# Side-chain swaps in a nanobody against an iron-sulfur cluster assembly accessory protein

Target, the iron-sulfur cluster assembly accessory protein from Methanosarcinaceae: MVEITDNAAVELKALLEEQGKEGLALRVFVAGMSCCGVQYGMSLEDDISEEHDLVVEDKGLKIVMNKDDADGLSEAKIDYVDGPSGKGFIIDNQNGGGCNTSSCGGGCC

Starting nanobody (VHH): EVQLVESGGGLVQAGGSLRLSCAASGSNFHRNLQRWYRQAPGKQRELVASILGSGSTYYVDSVKGRFTISRDNAENTLYLQMNSLKPEDTAVYYCWDLQLTGNMREYWGQGTQVTVSS

The modelled site joined a target helix bearing L15, E18 and Q19 to neighbouring strands bearing Y40, M42, L44, F89 and I90. Binder R35, Y37 and S50 made polar contacts with the helix, while CDR3 lay along the strands and formed backbone hydrogen bonds with them. Numbering is sequential along each chain, with no antibody scheme applied. All structures and outcomes were computed rather than measured.

## E106→D

Given E106→D in CDR3, predicted binding was essentially unaltered. Binder E106 had hydrogen-bonded to target Y80 and, backbone to backbone, to target K87. The shorter aspartate held no lasting contact, suggesting that these bonds contributed little. The starting design was kept.

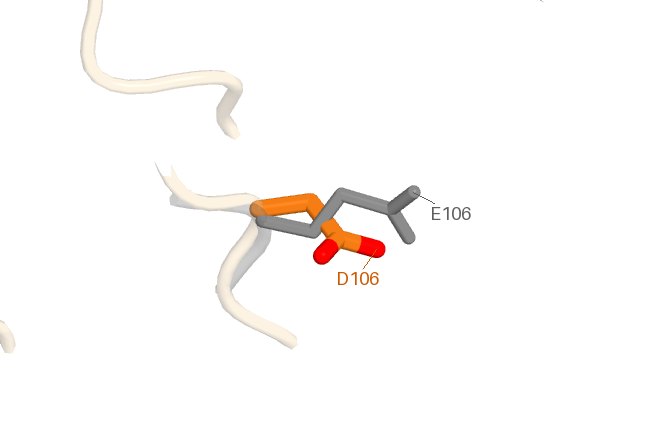
E106→D, with the old binder overlaid on the new pose, the old side chain gray and the new one orange; target residues, blue in close-ups, are too distant to appear. In every panel, a dashed line is a polar contact in that particular model; a bond that most other predictions lack is treated as absent in the text.

## L100→Q and R105→F

These two CDR3 swaps were predicted to make the binder far more potent than the starting design. Binder R105 had rested against target S85, whereas phenylalanine spread over target V81, G86, K87, G88 and I90, a patch where a flat ring could plausibly bury nonpolar surface. Binder Q100 kept leucine's contact with target S43 but lost those with M42. This mutant could not separate the two contributions, and both swaps were carried forward.

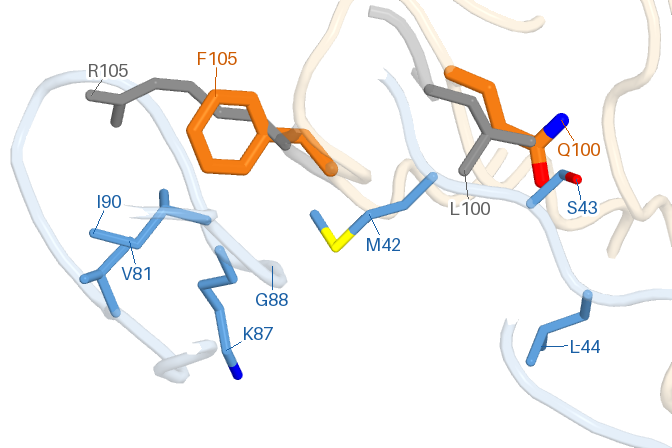
L100→Q and R105→F with target M42, S43, L44, V81, K87, G88 and I90.

## T101→Y

Set against the best design so far, the T101→Y mutant showed superior predicted binding. Threonine at this CDR3 position had no persistent partner. Tyrosine packed against target F29 and S43 and made a backbone hydrogen bond with target M42, so the larger ring probably reached surface that had gone unused. The swap was carried forward.

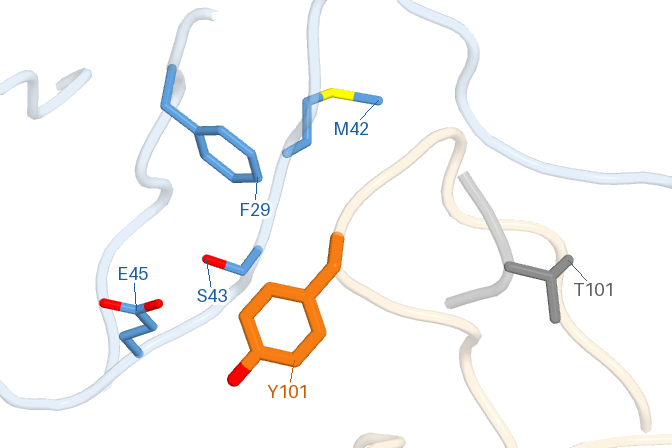
T101→Y with target F29, M42, S43 and E45, the old binder overlaid on the new pose.

## R35→I and G102→E

Given R35→I in CDR1 and G102→E in CDR3, expected binding was diminished. Binder R35 had formed a salt bridge with target E18 and hydrogen bonds with Q19 and the L15 backbone, none of which an isoleucine side chain can supply. Binder E102 only grazed target Y40 and lacked glycine's backbone bond to M42. Either loss could have mattered, and neither swap was kept.

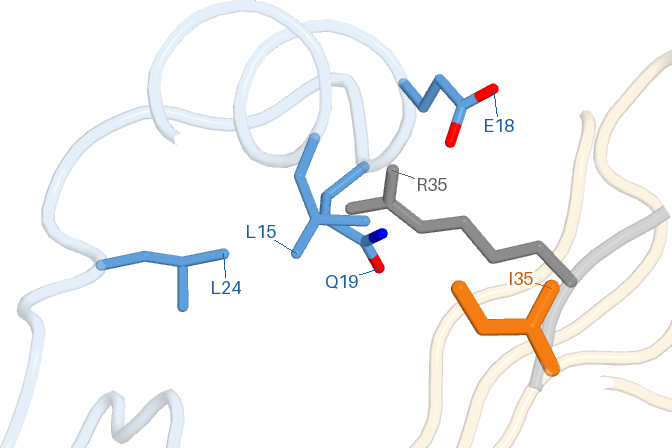
R35→I with target L15, E18, Q19 and L24.

## S56→V

S56→V in CDR2 left the binder about as potent, in prediction, as the best design so far. Serine had hydrogen-bonded to target D46, which valine merely brushed. That loop contact appeared dispensable, but the swap offered no gain and was dropped.

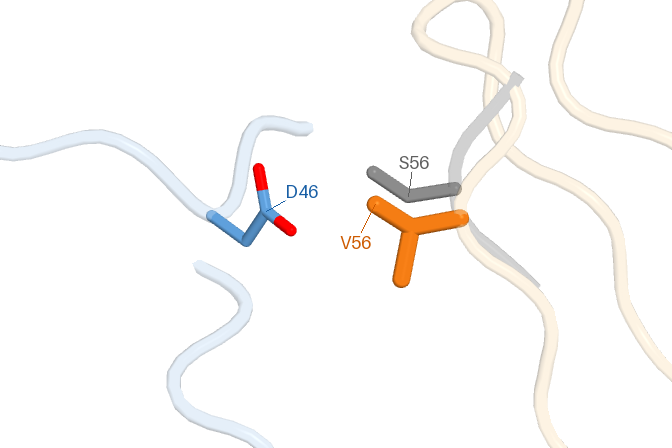
S56→V with target D46.

## N103→D

The N103→D mutant was indistinguishable from the best design so far in computed binding. At this CDR3 position, both residues packed against target I90 and hydrogen-bonded to the I91 backbone. Their similar shape and shared ability to accept a hydrogen bond probably explained the tie. Asparagine stayed.

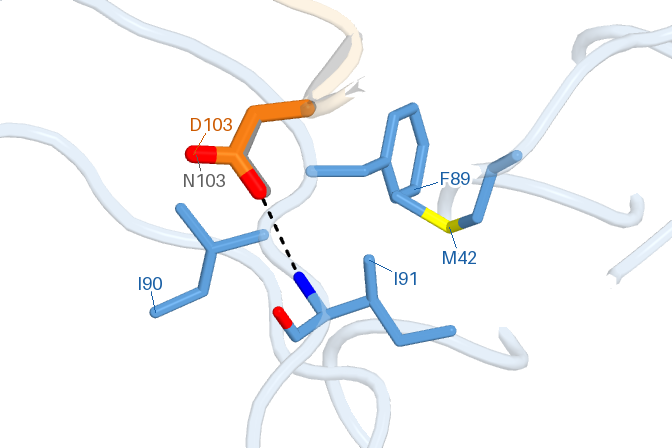
N103→D with target M42, F89, I90 and I91.

## G102→H

With G102→H, the expected binding fell. Histidine packed against target Q39 in place of glycine's backbone bond to target M42. Nearby, binder Q100 lost its hydrogen bond to the target L44 backbone, and binder Y101 left target F29. The new contact apparently did not repay this rearrangement of CDR3, and the swap was discarded.

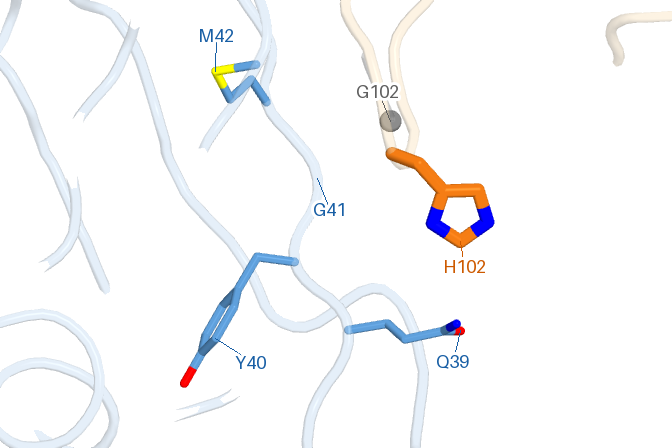
G102→H with target Q39, Y40, G41 and M42.

## S56→V and N103→K

Together, S56→V and N103→K were predicted to render the binder less potent than the best design so far. Binder V56 again gave up the bond to target D46. Binder K103 still touched target I90 but, with no side-chain acceptor, lost the bond to the I91 backbone. Binder Y101 and G102 also lost their backbone bonds to target M42. Since S56→V alone had been neutral, lysine was the likelier cause. Neither swap was kept.

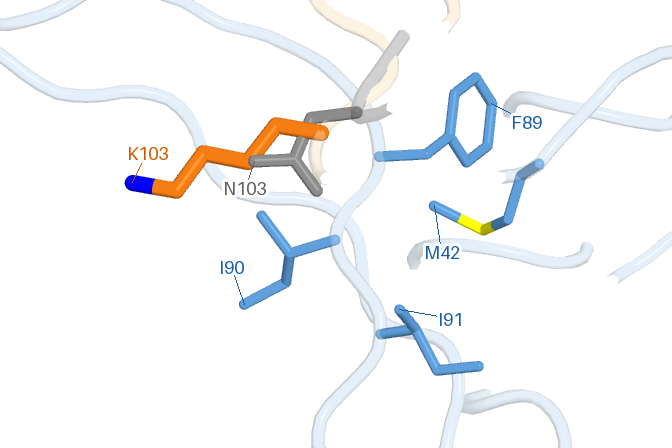
N103→K with target M42, F89, I90 and I91.

## L98→W and E106→L

Compared with the best design so far, this double CDR3 mutant had inferior predicted binding. Binder L98 had touched target L44, and tryptophan also reached target L12, L15 and F89. Binder L106 kept the backbone bond to target K87 but packed against Y80 instead of hydrogen-bonding to it. Elsewhere, binder L52 left target L24. The extra bulk may have disturbed the fit, although neither swap was isolated. Both were dropped.

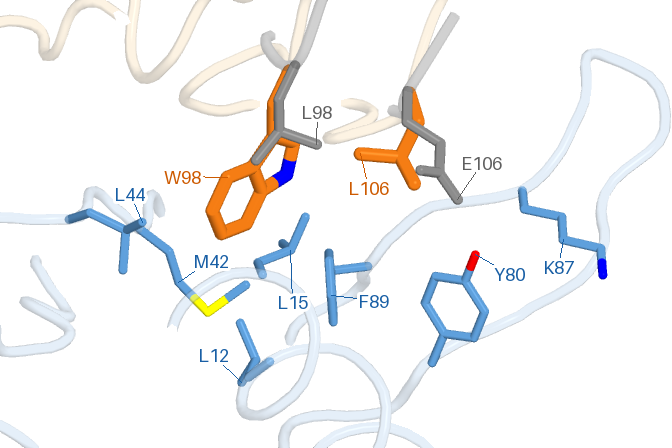
L98→W and E106→L with target L12, L15, M42, L44, Y80, K87 and F89.

## G102→A

Given G102→A, weaker binding was expected. Alanine lost the backbone bond to target M42 and only skimmed target Y40, G41, M42 and I91, while binder Y101 came away from target F29 and S43. That a single methyl group had this effect suggested sensitivity to the loop's conformation. Glycine was retained.

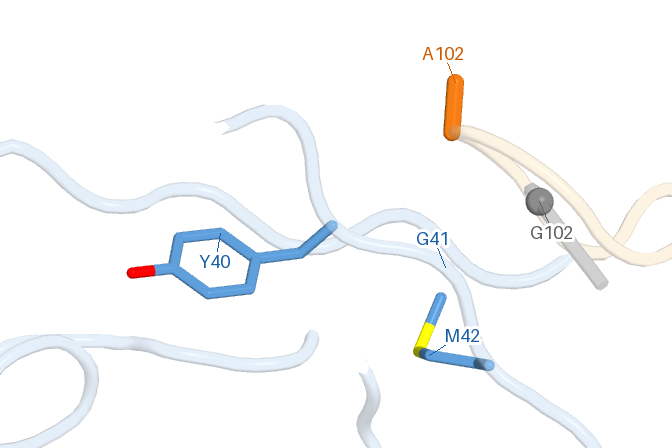
G102→A with target Y40, G41 and M42.

## S54→Y and Y58→V

These CDR2 swaps made the binder less potent in prediction than the best design so far. Binder S54 had lightly touched target D46, and tyrosine found no stable partner. Binder V58 still packed against target Q19, as Y58 had, but framework residues Y37 and L47 stopped packing against target E18. A looser hold on the helix may have been responsible, though it could not be assigned to either swap. Both were dropped.

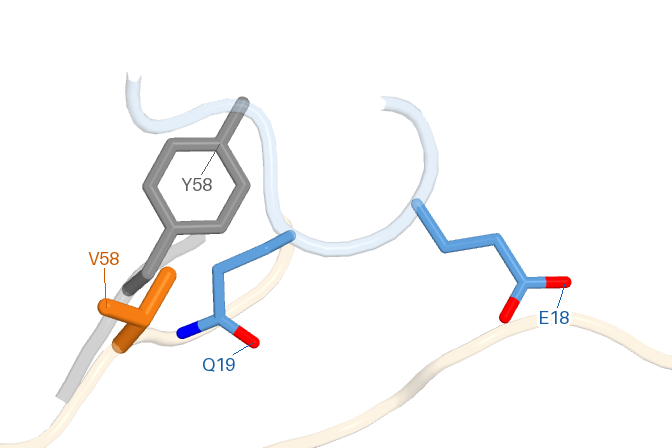
Y58→V with target E18 and Q19.

## W96→V and G102→S

Against the best design so far, the mutant carrying W96→V and G102→S in CDR3 was computed to bind less well. Binder S102 preserved the backbone bond to target M42. Binder V96, however, lost tryptophan's packing against target L15, and binder R35 lost its hydrogen bonds to target L15 and Q19. The large ring may have helped seat the helix, but serine could also have contributed. Neither swap was kept.

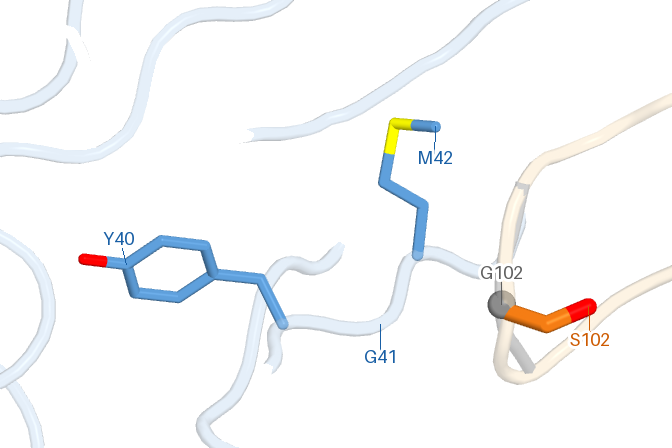
G102→S with target Y40, G41 and M42.

## R35→L and M104→I

With R35→L in CDR1 and M104→I in CDR3, predicted binding was diminished. Leucine lost arginine's polar bonds to target L15, E18 and Q19. Binder M104 had packed against target M42, S43, L44 and F89 and bonded to the F89 backbone, whereas isoleucine only grazed target G88, F89 and I90. The binder shifted position, probably because it had lost its grip on both helix and strands. The pair was discarded.

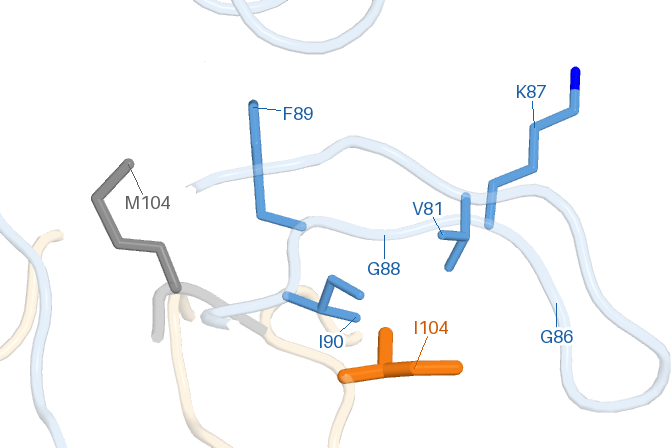
M104→I with target V81, G86, K87, G88, F89 and I90, the old binder overlaid on the new pose.

## L98→W and Y101→L

L98→W with Y101→L was predicted to leave the binder less potent than the best design so far. Binder W98 traded target L44 for L15, M42 and F89, and binder L52 again left target L24. Binder L101 kept target F29 but lost S43 and the backbone bond to M42. Added bulk at 98 and reduced coverage at 101 were both plausible causes, and neither swap was kept.

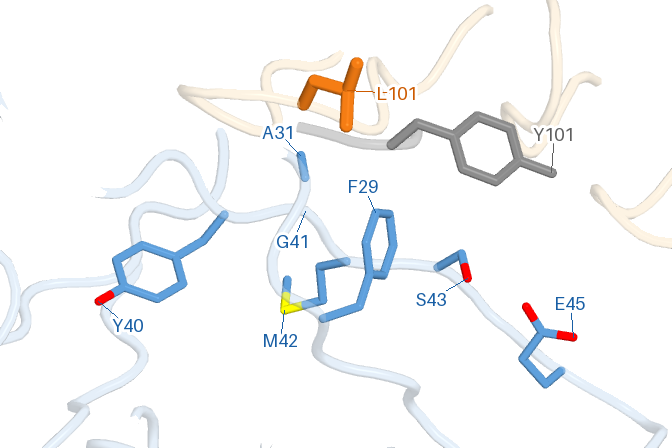
Y101→L with target F29, A31, Y40, G41, M42, S43 and E45.

## M104→I

Set alone against the best design so far, M104→I gave inferior modelled binding. Isoleucine kept the backbone bond to target F89 and packing against M42 and F89, but exchanged target S43 and L44 for G41 and I91. The pose shifted again, suggesting that flexible, unbranched methionine fitted here better than a β-branched side chain. Methionine stayed.

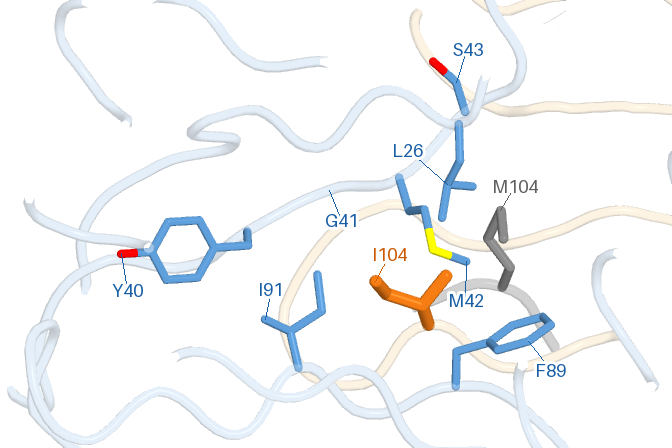
M104→I with target L26, Y40, G41, M42, S43, F89 and I91.

## Q100→L

Given the reversion Q100→L, expected binding was greatly diminished. In the best design so far, glutamine hydrogen-bonded to the target L44 backbone. Leucine packed against target F29 and S43 but lost that bond, while binder Y101 lost F29 and its backbone bond to M42. Glutamine therefore mattered in its own right, perhaps because its polar amide suited the exposed strand backbone. It was retained.

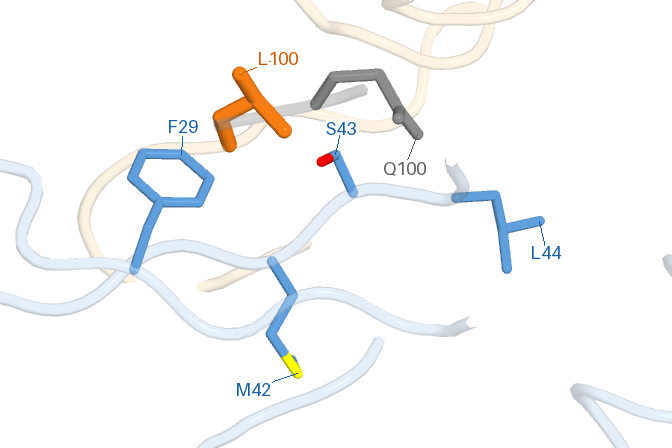
Q100→L with target F29, M42, S43 and L44.

## G102→P

G102→P was predicted to render the binder more potent than the best design so far. Proline, lacking a backbone NH, lost the bond to target M42 and only brushed Y40. Binder Q100 lost its bond to target L44, and binder Y101 lost target F29 and its M42 bond. Farther away, binder R31 gained a salt bridge with target D47, binder S54 a hydrogen bond with target D46, and binder L47 packing against target Q19.

Similar changes had accompanied G102→H, so contacts alone did not explain the gain. Proline may have held CDR3 in a favorable shape that the other replacements could not enforce. The swap was carried forward.

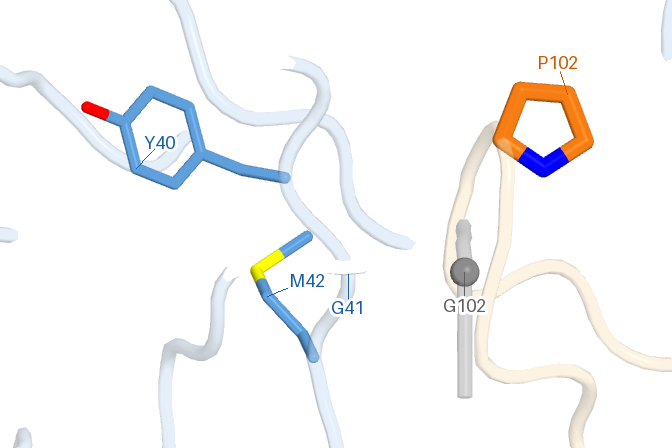
G102→P with target Y40, G41 and M42.

## R35→Q

Beside the best design so far, now carrying P102, the R35→Q mutant was inferior in predicted binding. Glutamine kept the hydrogen bond to target Q19 but lost the E18 salt bridge and the bond to the L15 backbone. Binder Y37 and L47 also stopped packing against target E18. Polarity alone seemed insufficient without arginine's charge and reach, and arginine stayed.

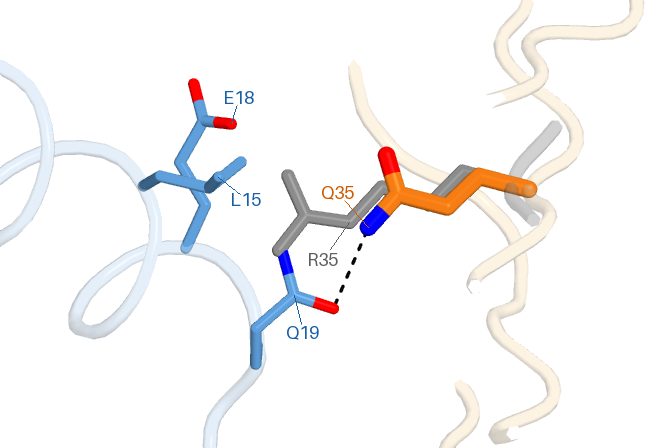
R35→Q with target L15, E18 and Q19.

## L98→F

With L98→F, expected binding dropped sharply. Phenylalanine left target L44 for L15 and F89. Binder L52 lost target L24, as in both tryptophan mutants, and binder R31 and L47 lost their contacts with target D47 and Q19, respectively. An aromatic ring here probably pushed other parts of the interface out of place. Leucine was retained.

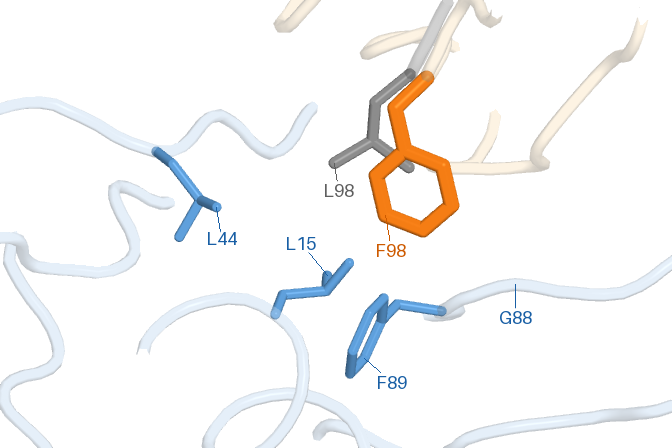
L98→F with target L15, L44, G88 and F89.

## The resulting design and the target's preferences

The best design overall carried L100→Q, T101→Y, G102→P and R105→F: EVQLVESGGGLVQAGGSLRLSCAASGSNFHRNLQRWYRQAPGKQRELVASILGSGSTYYVDSVKGRFTISRDNAENTLYLQMNSLKPEDTAVYYCWDLQQYPNMFEYWGQGTQVTVSS

Its interface was modelled with confidence, and its predicted binding far exceeded that of the starting nanobody. In this model, binder Q100 packed against target F29, M42 and S43 and made a backbone bond with M42, while binder Y101 lay over target A31, Q39, Y40 and G41.

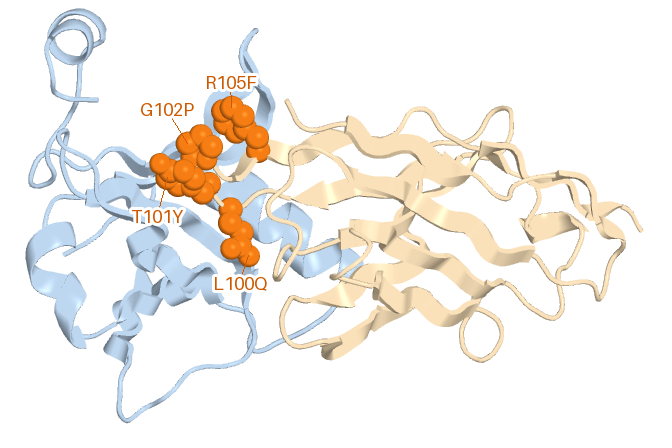
The whole final complex, with the target pale blue, the binder pale orange and the side chains that differ from the start as orange spheres.

At the target helix, the predictions favored a long, positive arginine at binder position 35, engaging target E18, Q19 and the L15 backbone. Less directly, they supported binder W96 against target L15. Along the strands, they favored leucine at binder position 98, polar glutamine at 100, aromatic tyrosine at 101, rigid proline at 102 and flexible methionine at 104. Asparagine and aspartate served equally at 103. Binder F105 covered the target patch around V81, G88 and I90, though its benefit was never isolated. The side-chain hydrogen bonds of binder S56 and E106 appeared dispensable.

The predictions argued against uncharged residues at binder position 35, aromatic bulk at 98, leucine at 100, alanine or histidine at 102, isoleucine at 104 and probably lysine at 103. Added nonpolar contact was not enough when it displaced neighbouring residues, and the favored designs held the helix and the strands together in one pose.